Q: The target is a DUF86 domain-containing protein.

Target sequence: MYYVNRKQIEIILGQIPDINKGLRAAATSWDGGTFTGLVQERCLHLAIEVVTDVGSSLIDGFIMRDAGSYEDIISIIHEEKVFEGSSLYDLLIRLVALRKPLVQDYYVWDRTALHPLTAQLPEALEQFAAAVQSYLDQELGAQASV

Starting binder: QSVIYNIYPNGYLWARVKEGDGYVWRPRERETGEQVVIDHIEFLKELLRENPEDAEFYLDRIAHRRALLAAVEAAPQ

Predicted starting complex, target first:
Amino acid sequence: MYYVNRKQIEIILGQIPDINKGLRAAATSWDGGTFTGLVQERCLHLAIEVVTDVGSSLIDGFIMRDAGSYEDIISIIHEEKVFEGSSLYDLLIRLVALRKPLVQDYYVWDRTALHPLTAQLPEALEQFAAAVQSYLDQELGAQASV
Amino acid sequence: QSVIYNIYPNGYLWARVKEGDGYVWRPRERETGEQVVIDHIEFLKELLRENPEDAEFYLDRIAHRRALLAAVEAAPQ
Repeated sequence: MYYVNRKQIEIILGQIPDINKGLRAAATSWDGGTFTGLVQERCLHLAIEVVTDVGSSLIDGFIMRDAGSYEDIISIIHEEKVFEGSSLYDLLIRLVALRKPLVQDYYVWDRTALHPLTAQLPEALEQFAAAVQSYLDQELGAQASV
Repeated sequence: QSVIYNIYPNGYLWARVKEGDGYVWRPRERETGEQVVIDHIEFLKELLRENPEDAEFYLDRIAHRRALLAAVEAAPQ
């Protein structure tokens, strides 16, 4: 399957409601403790994987230029107008930049601190998902008519 | 503005090209699509050589592009 796998993209985007539930719960019930801390870390990491996996699938399915980094995945799909807006772009770049701290440098991550992205992400991920669906409607609908 | 492509299930390559204020999808030859993917793989190999500390990322991208190339090559003409 080497054209755009829309079904797989939709399965990945379908994780967003649960991720957002965790992000909102961590932000509203923050206590600096282990449980809210681990919920935040897992939900931030899953949010990163959602946006980068969807972005990689679009890059591959539309044979866009390939990425030189995780941040470059966001840059490429923004250049192609998969989503628009400088504030969403900046937020997603800041999110993806957390991958190394969360995955490789987990042993020095400050579990007691509420990250500023945690409260901002639920709306951003909903905007991203809506933008991706609109992009697929537009580009796959146009392709079908050719 | 970059040119993006897509491959239909029958293996034909289509490119989205700018015409006027909009875009249209135009068919492209298989060999052109193969060369685009080959060029992406060579770019990623260069990045891997220059940035071995990020090898997991580049090897993953190369593997995806090799699978894409194999699908393009296997498509009927």

A: All structures and binding effects here are predicted rather than measured.

Q: The first step is I7V+Y58H+A67L. Binder I7 touches target I63, Y58 hydrogen-bonds to target G68's backbone, and A67 meets target Y2. What happens to binding?

A: It likely goes down, so the start remains the parent, the design being mutated. The variant cannot be placed reliably, leaving the cause open.

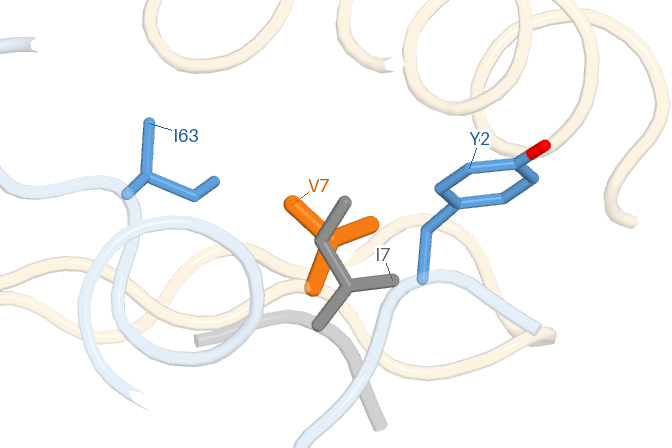
I7V near target Y2 and I63, with the old side chain gray, the new orange and target residues blue. The close-ups each come from a single predicted structure, whose polar contacts are dashed; the discussion ignores those that don't recur across predictions.

Q: In I4K+W25Y+F57I, I4 lies against target F62, M64 and E80, W25 against F62, and F57 along target A67 through Y70. How does binding compare?

A: It is predicted to be far weaker than the parent's. The pose is uncertain, but burying lysine or shrinking aromatic contacts could hurt.

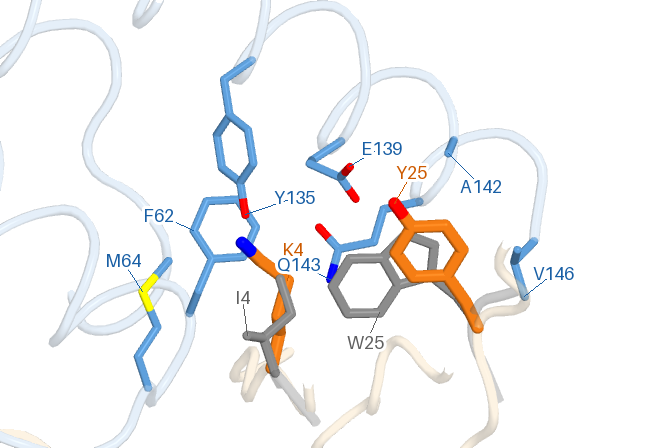
I4K+W25Y overlaid on the parent's pose, near target F62, M64 and E139.

Q: L13 grazes target I63, H40 contacts target I63 and R65, and R61 salt-bridges target D60 and D66. Is L13W+H40Y+R61H better, worse or tied?

A: Far worse, by prediction, with no dependable pose. Histidine, shorter and mostly neutral, may fail to replace R61's salt bridges, though no mutation is isolated.

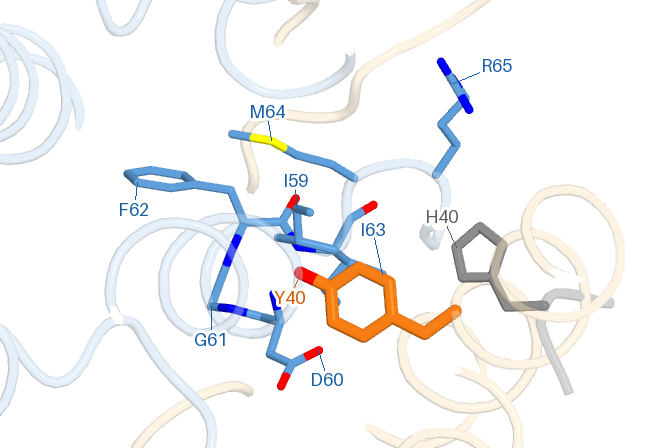
H40Y overlaid on the parent's pose, near target I63 and R65.

Q: N6 rests on target F62, and F43 brushes target D66. True or false: N6I+F43W weakens binding.

A: False: predicted binding is far stronger, and this becomes the parent. I6 lightly touches target V4, G61, F62 and L140, while W43 covers target D66, A67 and G68. Nonpolar isoleucine in greasy surroundings, the broader ring, or both may help.

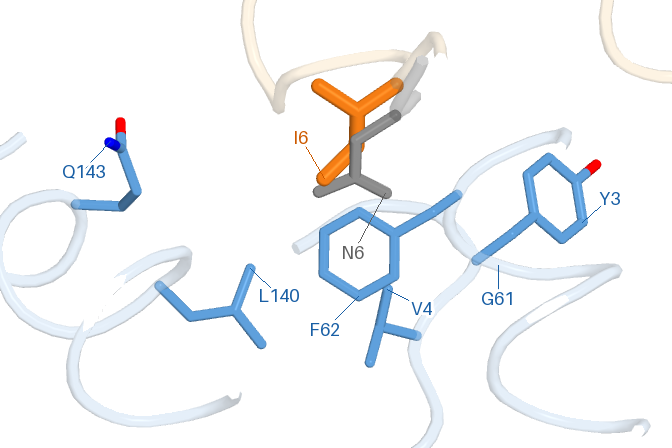
N6I among target V4, F62 and L140.

Q: Y8 leans on target Q143. Where does Y8D land relative to the parent?

A: Far above it in the predictions, so it is carried forward. D8, I6 and P9 now contact target Y2, and I7 gains a backbone hydrogen bond with target Y3. Removing the bulky ring may let the target's N-terminus settle alongside the binder's first strand.

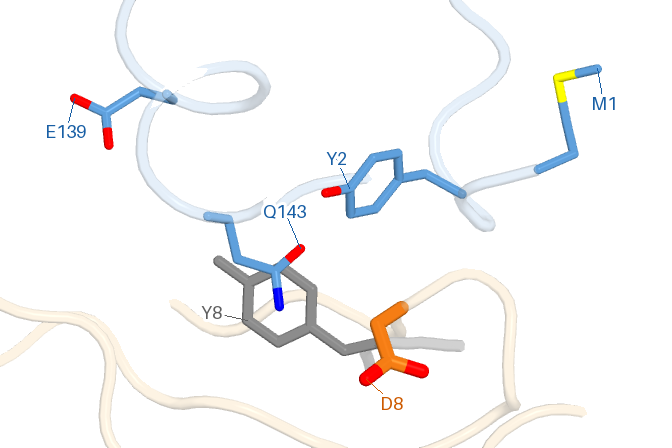
Y8D with target M1, Y2 and Q143.

Q: W25 touches target F62 and Q143 and hydrogen-bonds to E139, while binder A67 grazes target Y3. What happens to binding with W25Q+A67F?

A: It likely drops sharply. Neither new residue keeps a steady contact, and the binder's N-terminus loses contacts with target E80 and K81. Losing tryptophan's broad face is a plausible cause, though A67F may contribute.

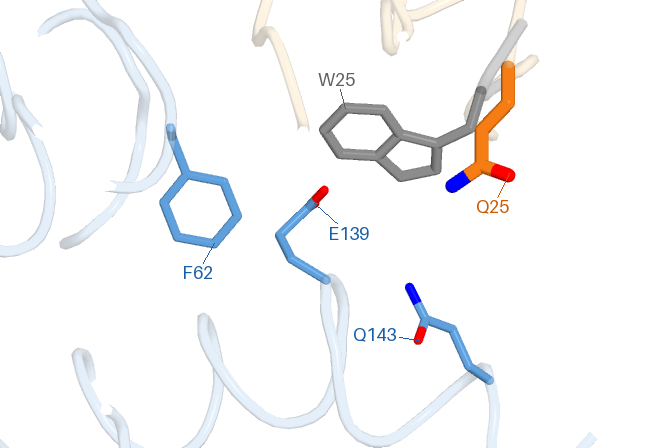
W25Q near target F62, E139 and Q143.

Q: G33V+E56D+E73R changes helix residues with no stable target contacts. How does this variant bind?

A: More tightly than the parent, as modelled, and it takes over. V33 only brushes target I63, while D56 and R73 stay off the interface, so contacts hardly explain the gain.

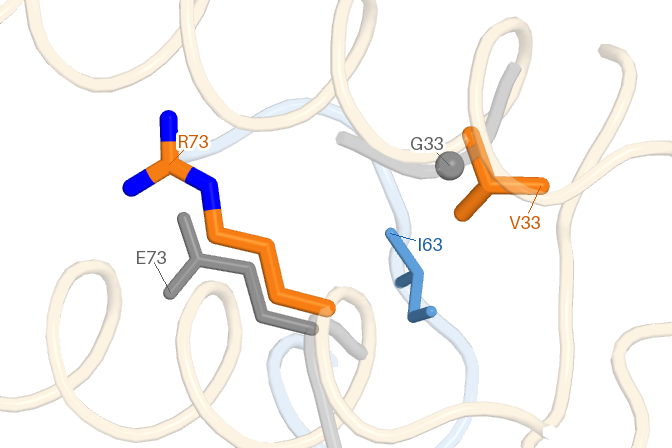
G33V+E73R with target I63.

Q: H40, in the first helix, lies against target R65. Tag H40G as better, worse or a tie.

A: A predicted tie, so the parent stays. G40 grazes target D66 and R61 loses its salt bridge there, while W43 picks up target G68, perhaps compensating.

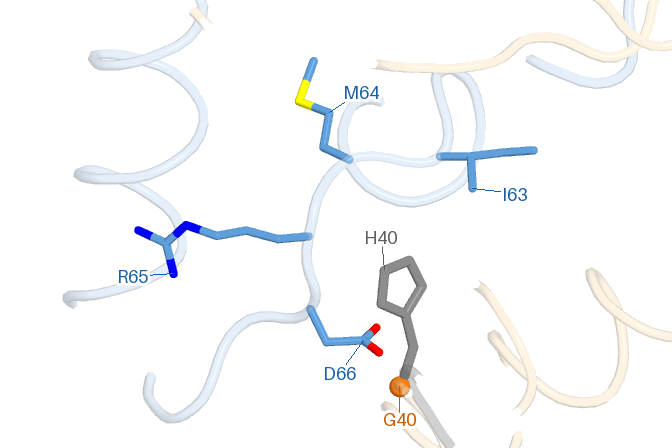
H40G near target R65 and D66.

Q: A71, in the second helix, touches target Y3. True or false: A71R weakens binding.

A: False; computed binding barely shifts, and the mutation is not kept. R71 also touches Y3, perhaps through its nonpolar stem.

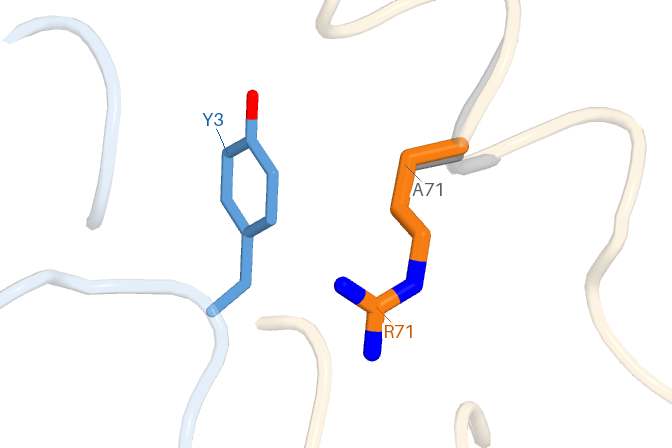
A71R beside target Y3.

Q: I6 contacts target Y2, F62 and Q143; W25, target F62, E139, A142 and Q143; W43, target D66 and A67. Where does I6M+W25Y+W43T land?

A: Below the parent, by prediction. M6 trades target Y2 for L140, Y25 keeps the hydrogen bond to target E139 but loses F62, and T43 has no lasting contact. Smaller side chains at 25 and 43 may cover too little, but the effects cannot be separated.

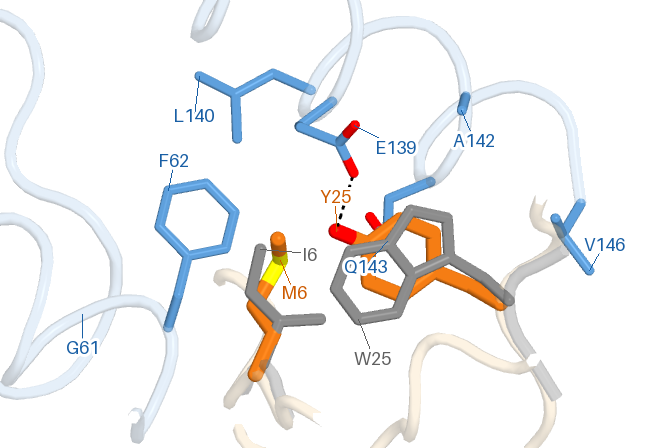
I6M+W25Y near target F62, E139 and L140.

Q: L68 nestles against target Y3 and I63, its backbone hydrogen-bonding to Y3. What happens to binding with L68A?

A: It likely stays put, and the parent stands. A68 disengages and binder R65 loses its bridge to target D60, but I7 gains target I63 and H64 gains target D60, possibly offsetting the losses.

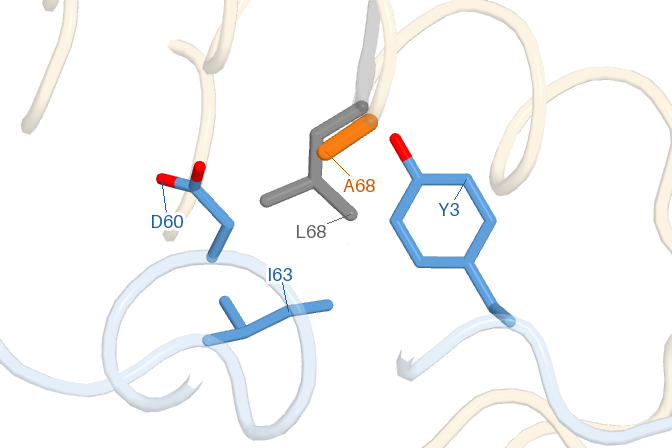
L68A with target Y3, D60 and I63.

Q: R16, on the second strand, salt-bridges target E80 and E139. How does R16K bind by comparison?

A: About as the parent does, in the predictions, so arginine stays. K16 bridges only E139, and the binder's N-terminus loses some contact with target E80 and K81. One charge pair may suffice here.

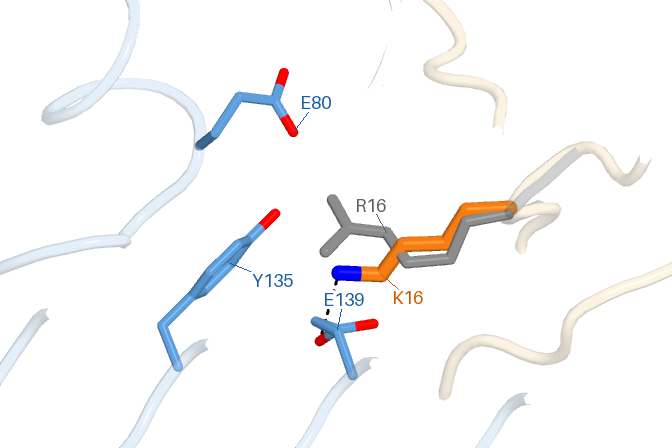
R16K near target E80, Y135 and E139.

Q: I7 pairs backbones with target Y3, L44 touches target D66, and H64 skims target D60. Is I7V+L44F+H64F better, worse or tied?

A: Far worse, as computed. V7 only grazes target Y2, Y3 and I63, F44 contacts target D66 and A67, and F64 brushes target Y2 and D60. The backbone pairing disappears, and I6 and D8 lose target Y2, which may explain the drop without singling out a mutation.

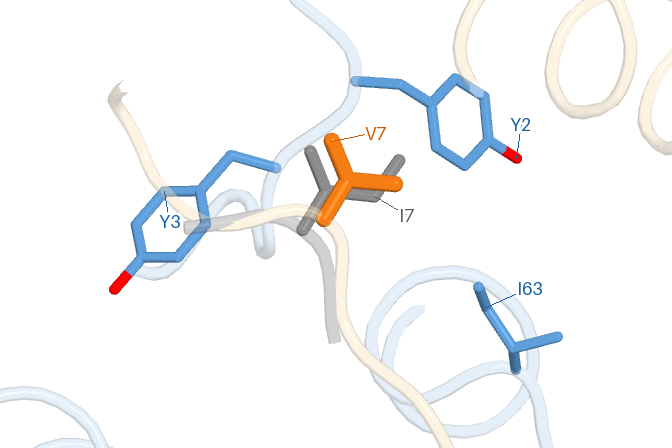
I7V with target Y2, Y3 and I63.

Q: V72, in the second helix, just reaches target I63. True or false: V72K weakens binding.

A: True, it is predicted to become much weaker. K72 holds no steady contact, I7 loses its backbone bond to target Y3, and target Y2 moves from I6 and D8 to I7. A long, charged side chain may unsettle this neighboring patch.

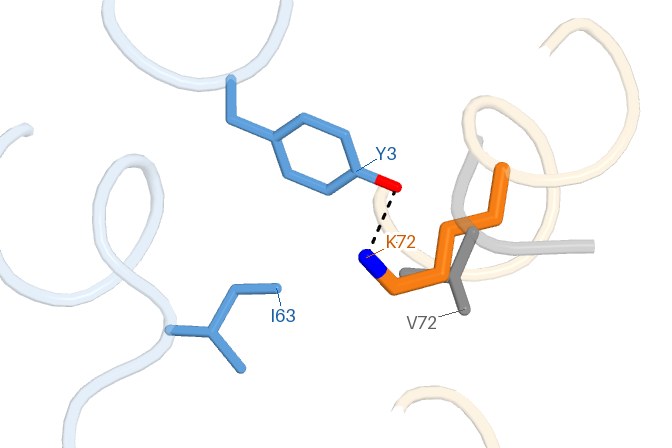
V72K near target Y3 and I63.

Q: S2 hydrogen-bonds to target E80, I6 touches target Y2, F62 and Q143, and binder D60 has no steady partner. Where does S2G+I6R+D60E land?

A: Below the parent in predicted binding. G2 barely reaches target E80, R6 contacts target F62 and L140, E60 stays unengaged, and I7 loses target Y3. Lost hydrogen bonds or charge in a greasy spot could be responsible.

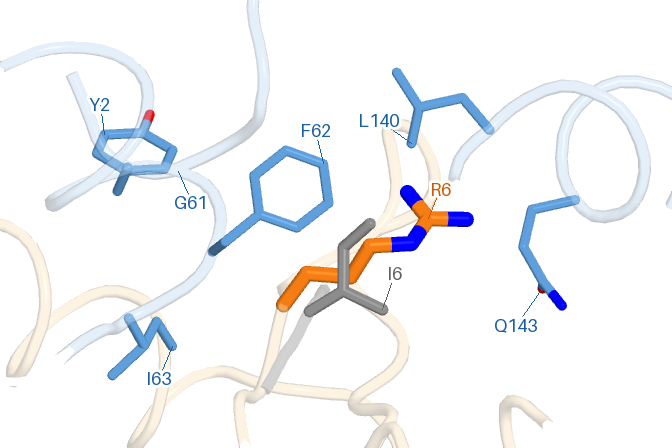
I6R among target Y2, F62 and L140.

Q: W14 covers target Q143 and V146, and A71 meets target Y3. What happens to binding with W14I+A71V?

A: It likely goes down. V71 keeps Y3, but I14 retains only Q143, W25 loses target F62 and its bond to E139, and D8 loses target Y2. W14 may brace its neighbor W25, though neither mutation appears alone.

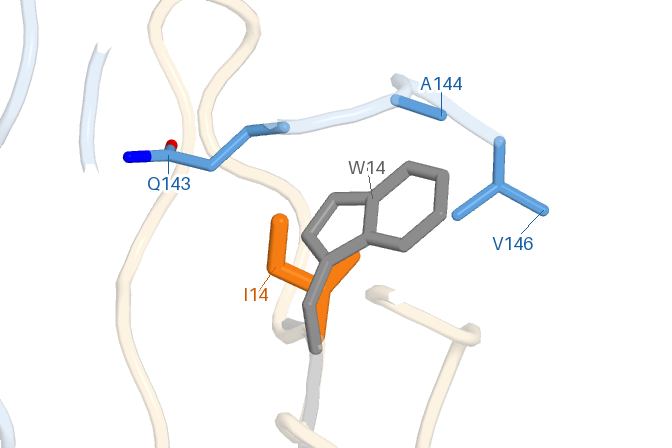
W14I near target Q143, A144 and V146.

Q: Which design is best overall?

A: The one carrying N6I+Y8D+G33V+F43W+E56D+E73R, predicted to bind far better than the start, with a confidently modelled interface.

Its sequence: QSVIYIIDPNGYLWARVKEGDGYVWRPRERETVEQVVIDHIEWLKELLRENPEDADFYLDRIAHRRALLAAVRAAPQ

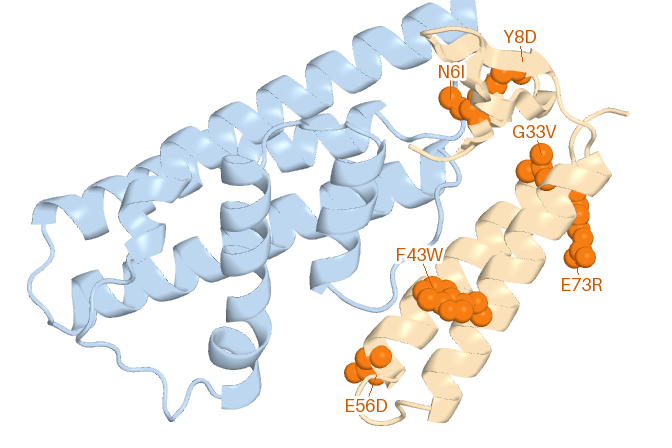
The final complex, with the target pale blue, the binder pale orange and side chains changed from the start as orange spheres.

Q: What does this target want from a binder?

A: The predictions favor a first strand that pairs backbones with target F62 and Y3 through Y5 and I7, with nonpolar I4 and I6 against F62 and aspartate rather than tyrosine at 8. They favor large aromatics too, though the evidence comes from combined mutations: W14 and W25 near the target's C-terminal end, and W43, F57 and Y58 along target D66 through Y70. Positive side chains meet the acids, with binder R61 and R65 at target D60 and D66, and arginine or lysine at 16 facing target E139.

H40G, L68A and A71R each appear tolerated. The predictions argue against lysine at binder position 72, shrinking the interface tryptophans, and mutations that pull the first strand away from target Y2 and Y3.